Edits to a minibinder against the helicase RecG

A tryptophan in a loop is the most distinctive residue of this site on the bacterial ATP-dependent DNA helicase RecG. The structures and binding outcomes described here are all predictions, with no experimental measurements behind them.

Target sequence: MQDYVGLSTGHMKFLIGALDGEAGDLSLPELPPLPTAASEAAVRDAIAFLRRTSLPIEPRKQWPPGGMTKYAVSGRIRPDLQAQPGRALCVWGDAGWGKLVRQGKYKDGHFADELVAACVELIREWSPEPAPAWVTCVPSKRHPSLMPDFARRLAAALGLPFASVLIQMADRPEQKTMANSAQQARNLDGSLSVIDEDLPPGPVLLVDDMVDSRWTLTVCAWLLRAHGSGEIWPLALADAGMGASDE

Starting minibinder, 93 residues: MEEKKLVVMLFREILSVIDDLKDKNPEANKEFKKVFAELLKAIENGIDKKKFLKIFKKFIKLSKKYKKDIDYSNVPRPSKKFKKIIKELKKED

Structure prediction before any mutation:
């Protein structure tokens, strides 16, 4: 299904067909002249396509070279302590949901209810098995209320309890400002912890605003699983795009 | 395929600029729609590195022409791999 990084062949054919209305402007000899209004409809359809298309998140299965010494781990992450595959709602800054995510993070300090509704629809279509029984979020000292507020509203919309069970122990640069994924992993080492409480039982939806190298979700899932949670289903509002290289 | 990822990225960026410009600059919006249609036609016919670079250069030229109207915060953040691929494509031209 995924021929172009989250795009199906059918969706590409639909977009191409919808844009045939601009063929006269391109002087294509095999296409009839089409009205400019078809171009407006094709753009709307492309935006709607982006809004319906989530992206996979594949958590890391290996600790970085040299391990994480403060967590005393190295090599392969134990399979029973790995996150499950997750989803990102959009690409950061895209014409689908990406601009609304960016606005919520850097302008409003609050994610719009429209994004809550979009995530509910995403989860319904994704249908992770076993289903999440509770919701938590990735902490941030830089934006301490942003994700708890969003995750609480999402949990309420899903009919699930919300618990803020992770804490950031020290200030650190935002993951997106770091040069590579190895640096992002090393800056996370020892920086996150579970609050000293019993965790809710069962599978958990782990929510974050943006994913880049996937190290934050990987470490948070490992911490939760090590403290007795059920399966970890990562959900991010946005993928940082192609900037998150495998190295 | 890294080329397919670059094509999808260009697709998303052109569409984002079209969306930014629809109320700000209708003439620029029309020009970016033409580049978008060219990209989609190239995808349908089998896009190669040469066609990709040609369309990418058109996108960059229009972006410079209309730089005052474009929100550059939506420009893709290039990886080291992406920068190397673009440099190689420019050398082959």
């Amino acid at each position: 299904m995924q021929d172009y990084v989250g795009l199906s062949t059918g969706h590409m054919k639909f977009l191409i067909g919808a844009l045939d209305g601009e063929a006269g402007d391109l002087s294509l000899p095999e296409l009839p002249p089409l009205p400019t209004a078809a171009s407006e409809a094709a753009v709307r359809d492309a935006i709607a396509f982006l809004r319906r298309t989530s992206l996979p998140i594949e958590p890391r299965k290996q600790w970085p070279p040299g391990g994480m010494t403060k967590y005393a781990v190295s090599g392969r992450i134990r399979p029973d302590l790995q996150a499950q595959p997750g989803r990102a709602l959009c690409v950061w800054g895209d014409a689908g949901w990406g601009k609304l995510v960016r606005q919520g993070k850097y302008k409003d300090g609050h994610f719009a209810d429209e994004l809550v509704a979009a995530c509910v629809e995403l989860i319904r279509e994704w249908s992770p098995e076993p289903a999440p029984a509770w919701v938590t979020c990735v902490p941030s000292k830089r934006h301490p209320s942003l994700m708890p507020d969003f995750a609480r509203r999402l949990a309420a919309a899903l009919g699930l309890p919300f618990a803020s069970v992770l804490i950031q122990m020290a200030d650190r640069p935002e993951q997106k400002t770091m040069a590579n994924s190895a640096q992002q992993a090393r800056n996370l080492d020892g920086s996150l912890s579970v609050i000293d409480e019993d965790l809710p039982p069962g599978p958990v939806l782990l929510v974050d605003d943006m994913v880049d190298s996937r190290w934050t979700l990987t470490v948070c899932a490992w911490l939760l699983r090590a403290h007795g949670s059920g399966e970890i289903w990562p959900l991010a509002l946005a993928d940082a795009g192609m900037g998150a290289s495998d190295e | 395929m890294e080329e397919k990822k670059l094509v999808v990225m260009l697709f998303r960026e052109i569409l984002s600029v079209i969306d930014d410009l629809k109320d700000k600059n209708p003439e620029a919006n029309k020009e970016f729609k033409k580049v978008f249609a060219e990209l989609l036609k190239a995808i349908e016919n089998g896009i190669d590195k040469k066609k990709f670079l040609k369309i990418f250069k058109k996108f960059i030229k229009l972006s410079k022409k209309y730089k005052k109207d474009i929100d550059y915060s939506n420009v893709p953040r290039p990886s080291k791999k992406f920068k190397k691929i673009i440099k190689e494509l420019k050398k082959e031209d």

Each candidate was compared with the parent sequence, meaning the best design up to that point. The starting binder could not be placed on the target with confidence, so its contacts were unknown.

The first candidate changed Leu40 to Asp in the binder's second helix. Introducing it brought a decline in predicted binding. The pose stayed uncertain, leaving no contacts to explain why.

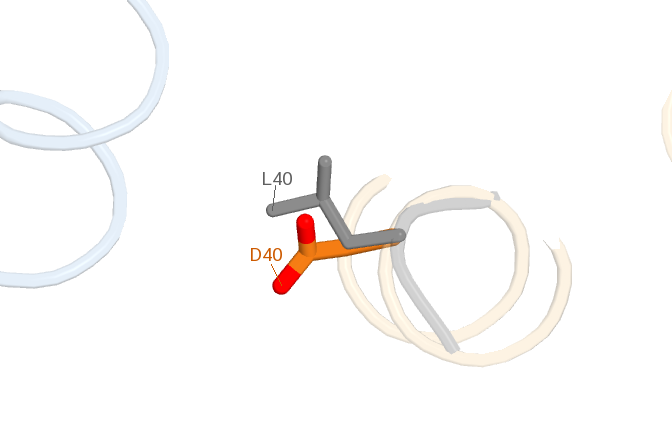
Leu40 to Asp, with no target residue near enough to draw; close-ups show the old side chain gray, the new one orange and target residues blue. Each close-up shows one of several predicted models, with close polar atoms joined by dashes; the text counts only contacts that most of the models share.

The next changed Leu6 to Glu in the binder's first helix. This edit worsened modelled binding. Again there was no reliable placement to interpret.

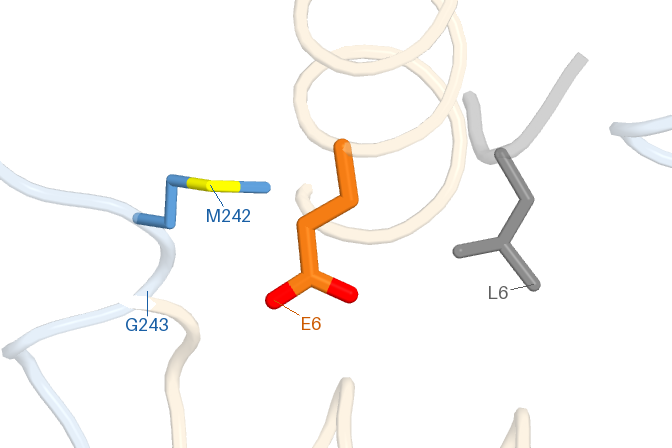
Leu6 to Glu, with target Met242 and Gly243.

Three edits then came together: Leu6 to Phe, Ser16 to Tyr and Leu40 to Trp. This binder was expected to bind less avidly than the parent sequence. The added aromatic bulk produced no dependable pose, and no single edit could be blamed.

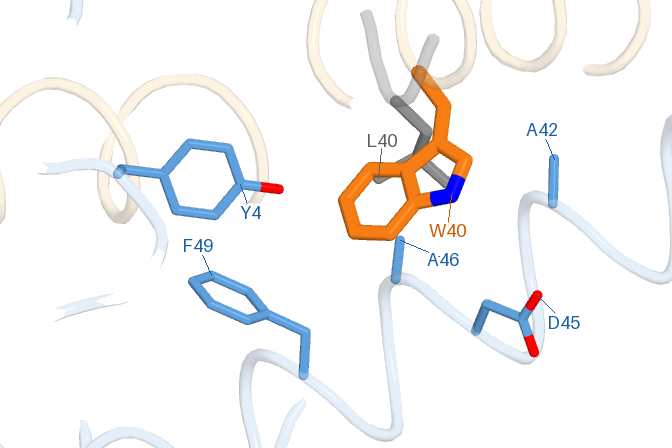
Leu40 to Trp, with target Tyr4, Ala42, Ala46 and Phe49.

Another candidate changed Val8 to Ala in the first helix. The computed result was far tighter binding, and this became the parent sequence. A pose was now defined, in which Ala8 only grazed target Leu15 and Ala18. Such light contact hardly explained the gain. Alanine suits helices better than branched valine, and its small size may have let the helix settle against the target.

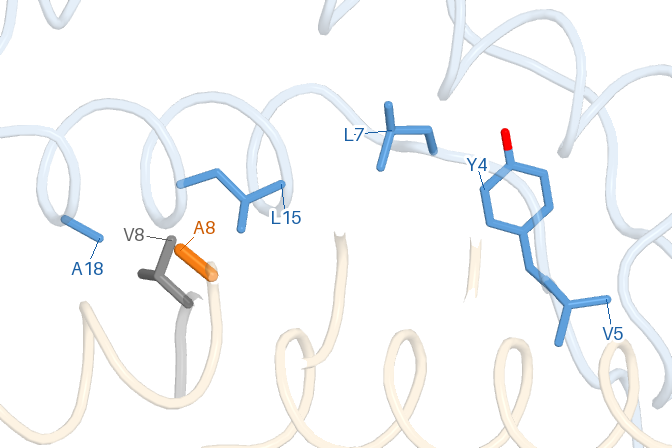
Val8 to Ala, with target Tyr4, Val5, Leu7, Leu15 and Ala18.

Ala8 to Leu, Leu15 to Arg and Lys33 to Ala were tried together. Besides the light contacts of Ala8, binder Leu15 had packed against target Val43, Ala46, Ile47, Leu50 and Ala95, and Lys33 had formed a salt bridge with target Glu40. The variant was predicted to bind much less tightly than the parent sequence. It could no longer be placed reliably. Putting a charge into a hydrophobic patch was a plausible cause, but so were the removed salt bridge and the extra bulk at position 8.

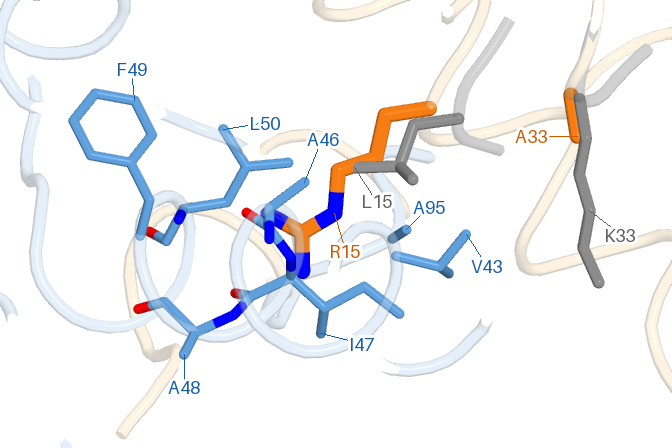
Leu15 to Arg and Lys33 to Ala, with target Val43, Ala46, Ile47, Leu50 and Ala95.

Glu3 to Asp shortened a first-helix side chain that had no lasting target contact. Predicted engagement with the target faded. Asp3 made no steady contact either, but the binder moved, losing Asp19's packing on target Ala95 and Ser79's hydrogen bond to the backbone of target Met242. Aspartate's poorer fit in helices may have contributed.

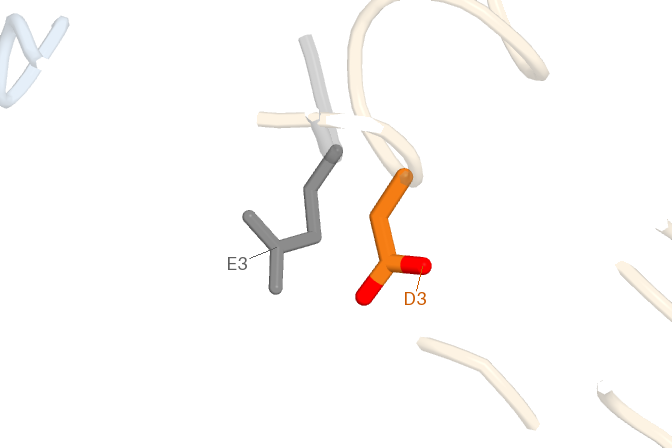
Glu3 to Asp, with no target residue near enough to draw.

Lys4 to Leu replaced a first-helix residue that rested against target Phe14 and Ala18. The edit brought a steep decline in predicted binding. Leucine kept both contacts, and binder Glu44 gained packing on target Leu34. However, binder Val7 left target Phe14, and the Leu40 backbone lost its hydrogen bond to target His11. The cost may have come from these changes elsewhere.

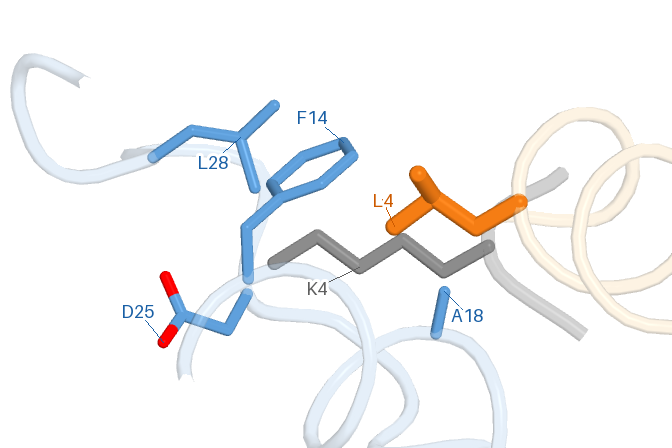
Lys4 to Leu, with target Phe14, Ala18, Asp25 and Leu28.

Phe36 to Ser altered a second-helix residue that packed on target Ala46. It made modelled binding much worse, and no trustworthy pose remained. A small polar serine probably could not cover the nonpolar helix surface as the ring had.

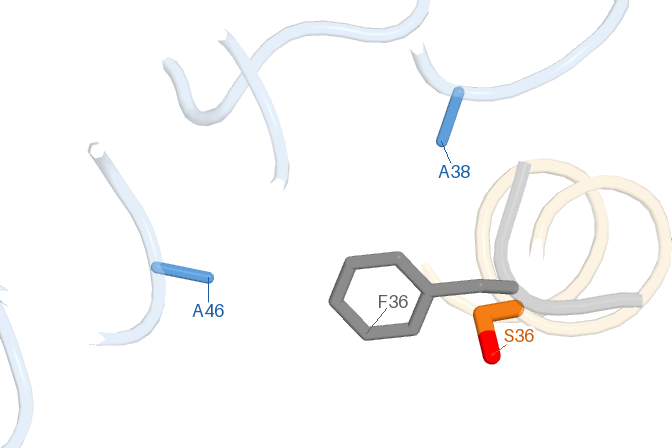
Phe36 to Ser, with target Ala38 and Ala46.

The next candidate combined Ala8 to Gly, Asp20 to Glu and Asn74 to Pro. Ala8 had brushed target Leu15 and Ala18, Asp20 had brushed target Lys99, and Asn74, in a binder loop, had packed against that lysine. This binder was expected to bind far less avidly than the parent sequence. In its altered pose, Gly8 had no steady contact, Glu20 still grazed Lys99, and Pro74 only skimmed target Trp92 and Lys176. The Ser79 bond to target Met242 also went. Glycine may have loosened the helix, or proline redirected the loop.

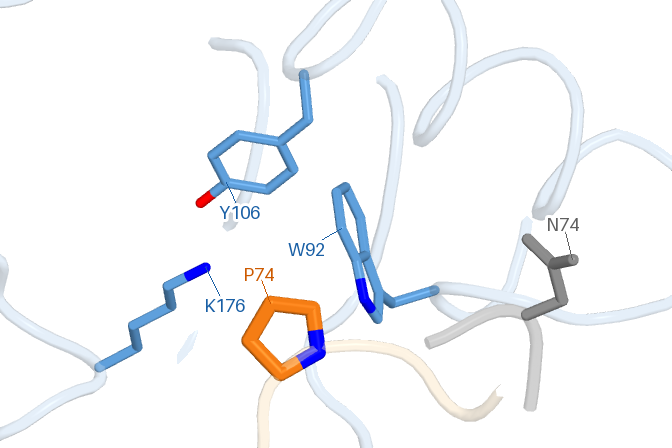
Asn74 to Pro, with target Trp92, Tyr106 and Lys176.

Ser73 to Tyr, Pro76 to Arg and Arg77 to Asp all fell in that loop. Ser73 had hydrogen-bonded to target Arg102 through both backbone and side chain, Pro76 had packed on target Gly93 and Asp94, and Arg77 had grazed target Met242. Computed binding was much weaker. Tyr73 kept the backbone bond but traded the other for packing on Arg102, while Arg76 and Asp77 held no steady contacts. The pose moved, again breaking the Ser79 bond. Together the edits probably spoiled the loop's fit.

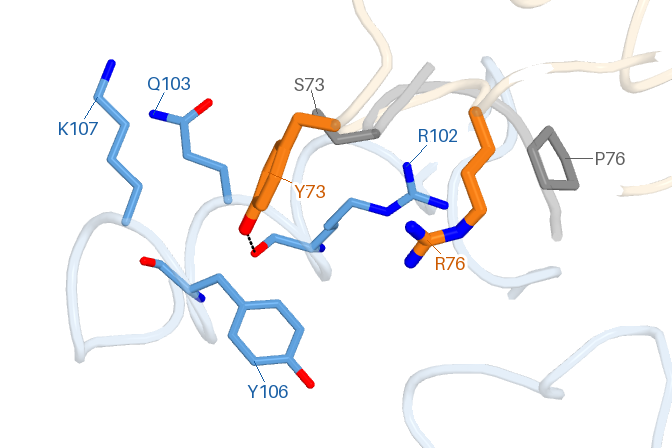
Pro76 to Arg and Ser73 to Tyr, with target Arg102, Gln103, Tyr106 and Lys107.

Glu44 to Asn changed a second-helix residue that hydrogen-bonded to target Ser8 and His11. The variant was predicted to bind less tightly than the parent sequence. Asn44 kept neither bond, perhaps because it was shorter and uncharged.

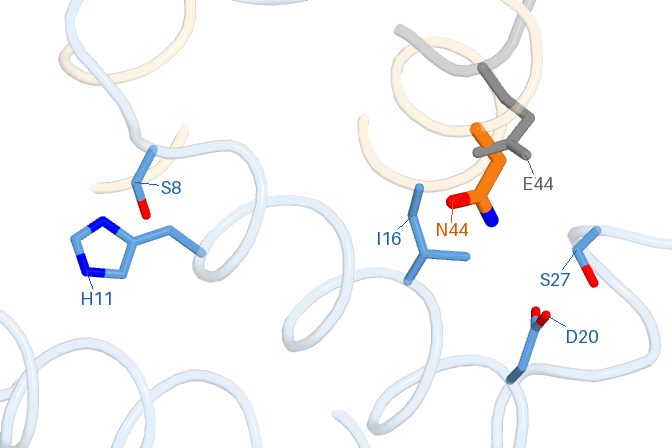
Glu44 to Asn, with target Ser8 and His11 among the residues drawn.

Asp20 to Tyr replaced the first-helix acid that lightly touched target Lys99. Modelled engagement fell sharply. Tyr20 found no stable partner, and the binder shifted. Its Ser16 lost hydrogen bonds to target Lys99 and the Gly93 backbone, and its Lys4 left target Ala18. A small acid probably suited the lysine's surroundings better than a bulky ring.

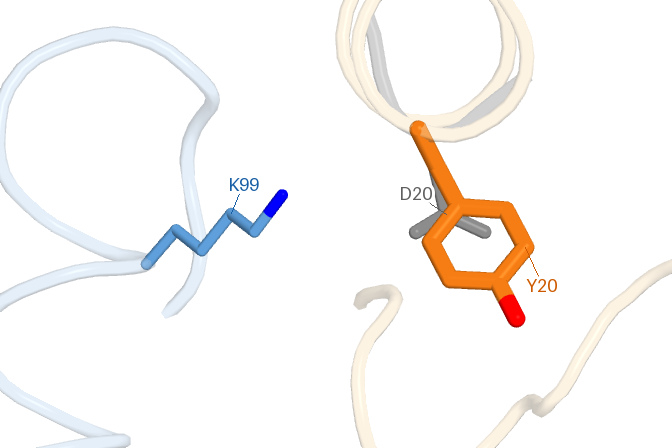
Asp20 to Tyr, with target Lys99.

Ala37 to Gly removed a second-helix methyl group that packed on target Val5. Predicted binding declined. The glycine merely brushed the target's own Ala37 and Ala38. Lost packing and a more flexible helix were both plausible reasons.

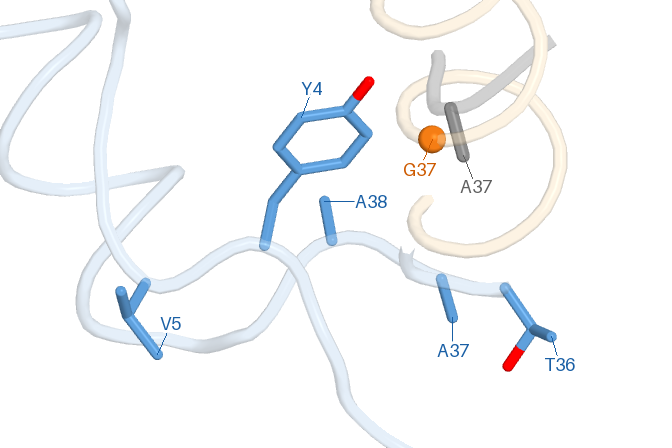
Binder Ala37 to Gly, with target Tyr4, Val5, Thr36, Ala37 and Ala38.

Glu13 to Met, Val75 to Leu and Ile86 to Lys came together. Loop residue Val75 had grazed target Gly93, while the other two, in the first and fourth helices, had no steady contacts. The combination improved modelled binding and became the parent sequence. Leu75 lightly touched target Trp92, Gly93 and Lys99; Met13 and Lys86 still had no stable partners. Binder Ser16 now hydrogen-bonded to Lys99 through its side chain instead of its backbone, and Asn74 gained a backbone bond to Lys99 and packing on target Arg102. Binder Arg12 lost its packing on target Leu50, and Asp19 its salt bridge with Lys99. The rearrangement around that lysine may have helped, though no edit could be credited alone.

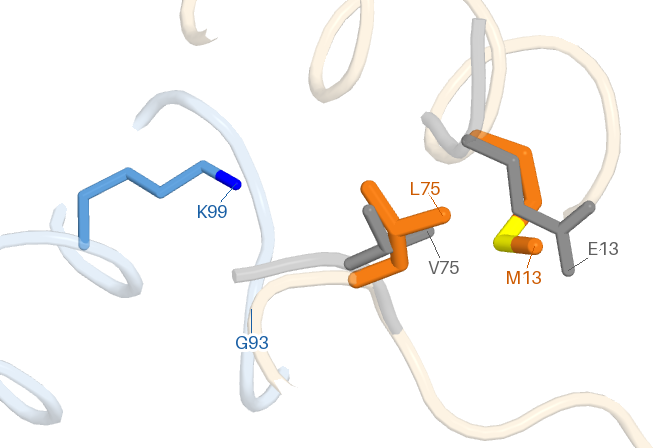
Val75 to Leu and Glu13 to Met, with target Gly93 and Lys99.

Another candidate combined Leu6 to Trp, Ala8 to Val and Pro76 to Gln. Only Pro76 had steady contacts in this parent sequence, with target Gly93 and Asp94. The binder was expected to bind far less avidly. Trp6 and Gln76 made no lasting contact, and Val8 grazed target Leu15, Ala18 and Leu19. As the pose moved, binder Arg77 gained a hydrogen bond to the backbone of target Lys176, but the newly acquired Ser16 and Asn74 contacts vanished. Restoring valine or removing proline could each have contributed.

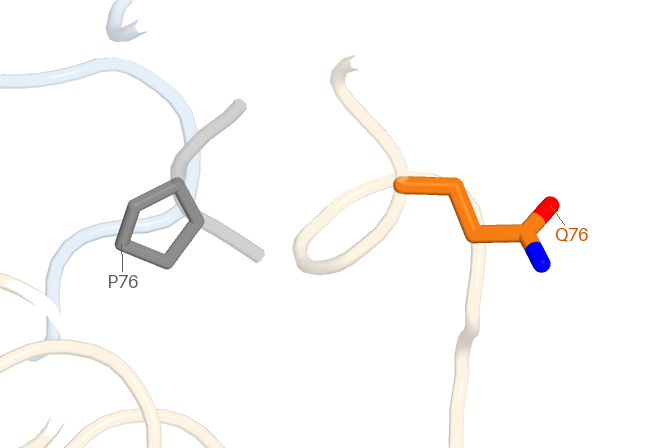
Pro76 to Gln, with no target residue near enough to draw.

The best design overall carried Val8 to Ala, Glu13 to Met, Val75 to Leu and Ile86 to Lys. It had a confidently modelled interface and was predicted to bind far better than the start.

Final sequence: MEEKKLVAMLFRMILSVIDDLKDKNPEANKEFKKVFAELLKAIENGIDKKKFLKIFKKFIKLSKKYKKDIDYSNLPRPSKKFKKIKKELKKED

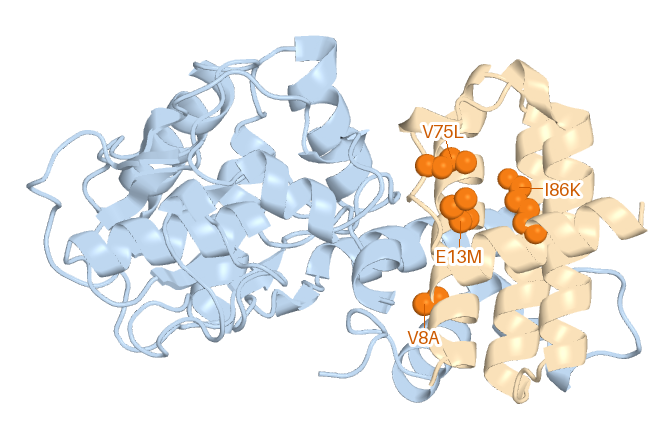
The final complex, target pale blue and binder pale orange, with side chains that differ from the start as orange spheres.

For this target, the predictions favored a hydrophobic face against the helix bearing Ala42, Val43, Ala46, Ile47 and Leu50. Binder Phe11, Leu15, Ile18 and Phe36 supplied it, while binder Met9 packed on target Met242. Polar partners bordered this face: binder Arg12 formed a salt bridge with target Asp94, Lys33 with Glu40, and Asp20 with Lys99. Binder Ser16 hydrogen-bonded to target Gly93 and Lys99. From the binder's loop, Asn74 bonded to target Lys99 and Arg102, Pro76 lay against Gly93 and Asp94, and Arg77 packed on Trp92, despite the like charge of target Lys176 nearby.

The predictions also favored alanine at binder positions 8 and 37, and keeping Glu3, Lys4 and Glu44, although none was among the final interface's main contacts. They argued against a small polar residue at 36 and a bulky ring at 20. More tentatively, since these edits came only in combinations, they argued against charge at 15 and against replacing Asn74 or Pro76.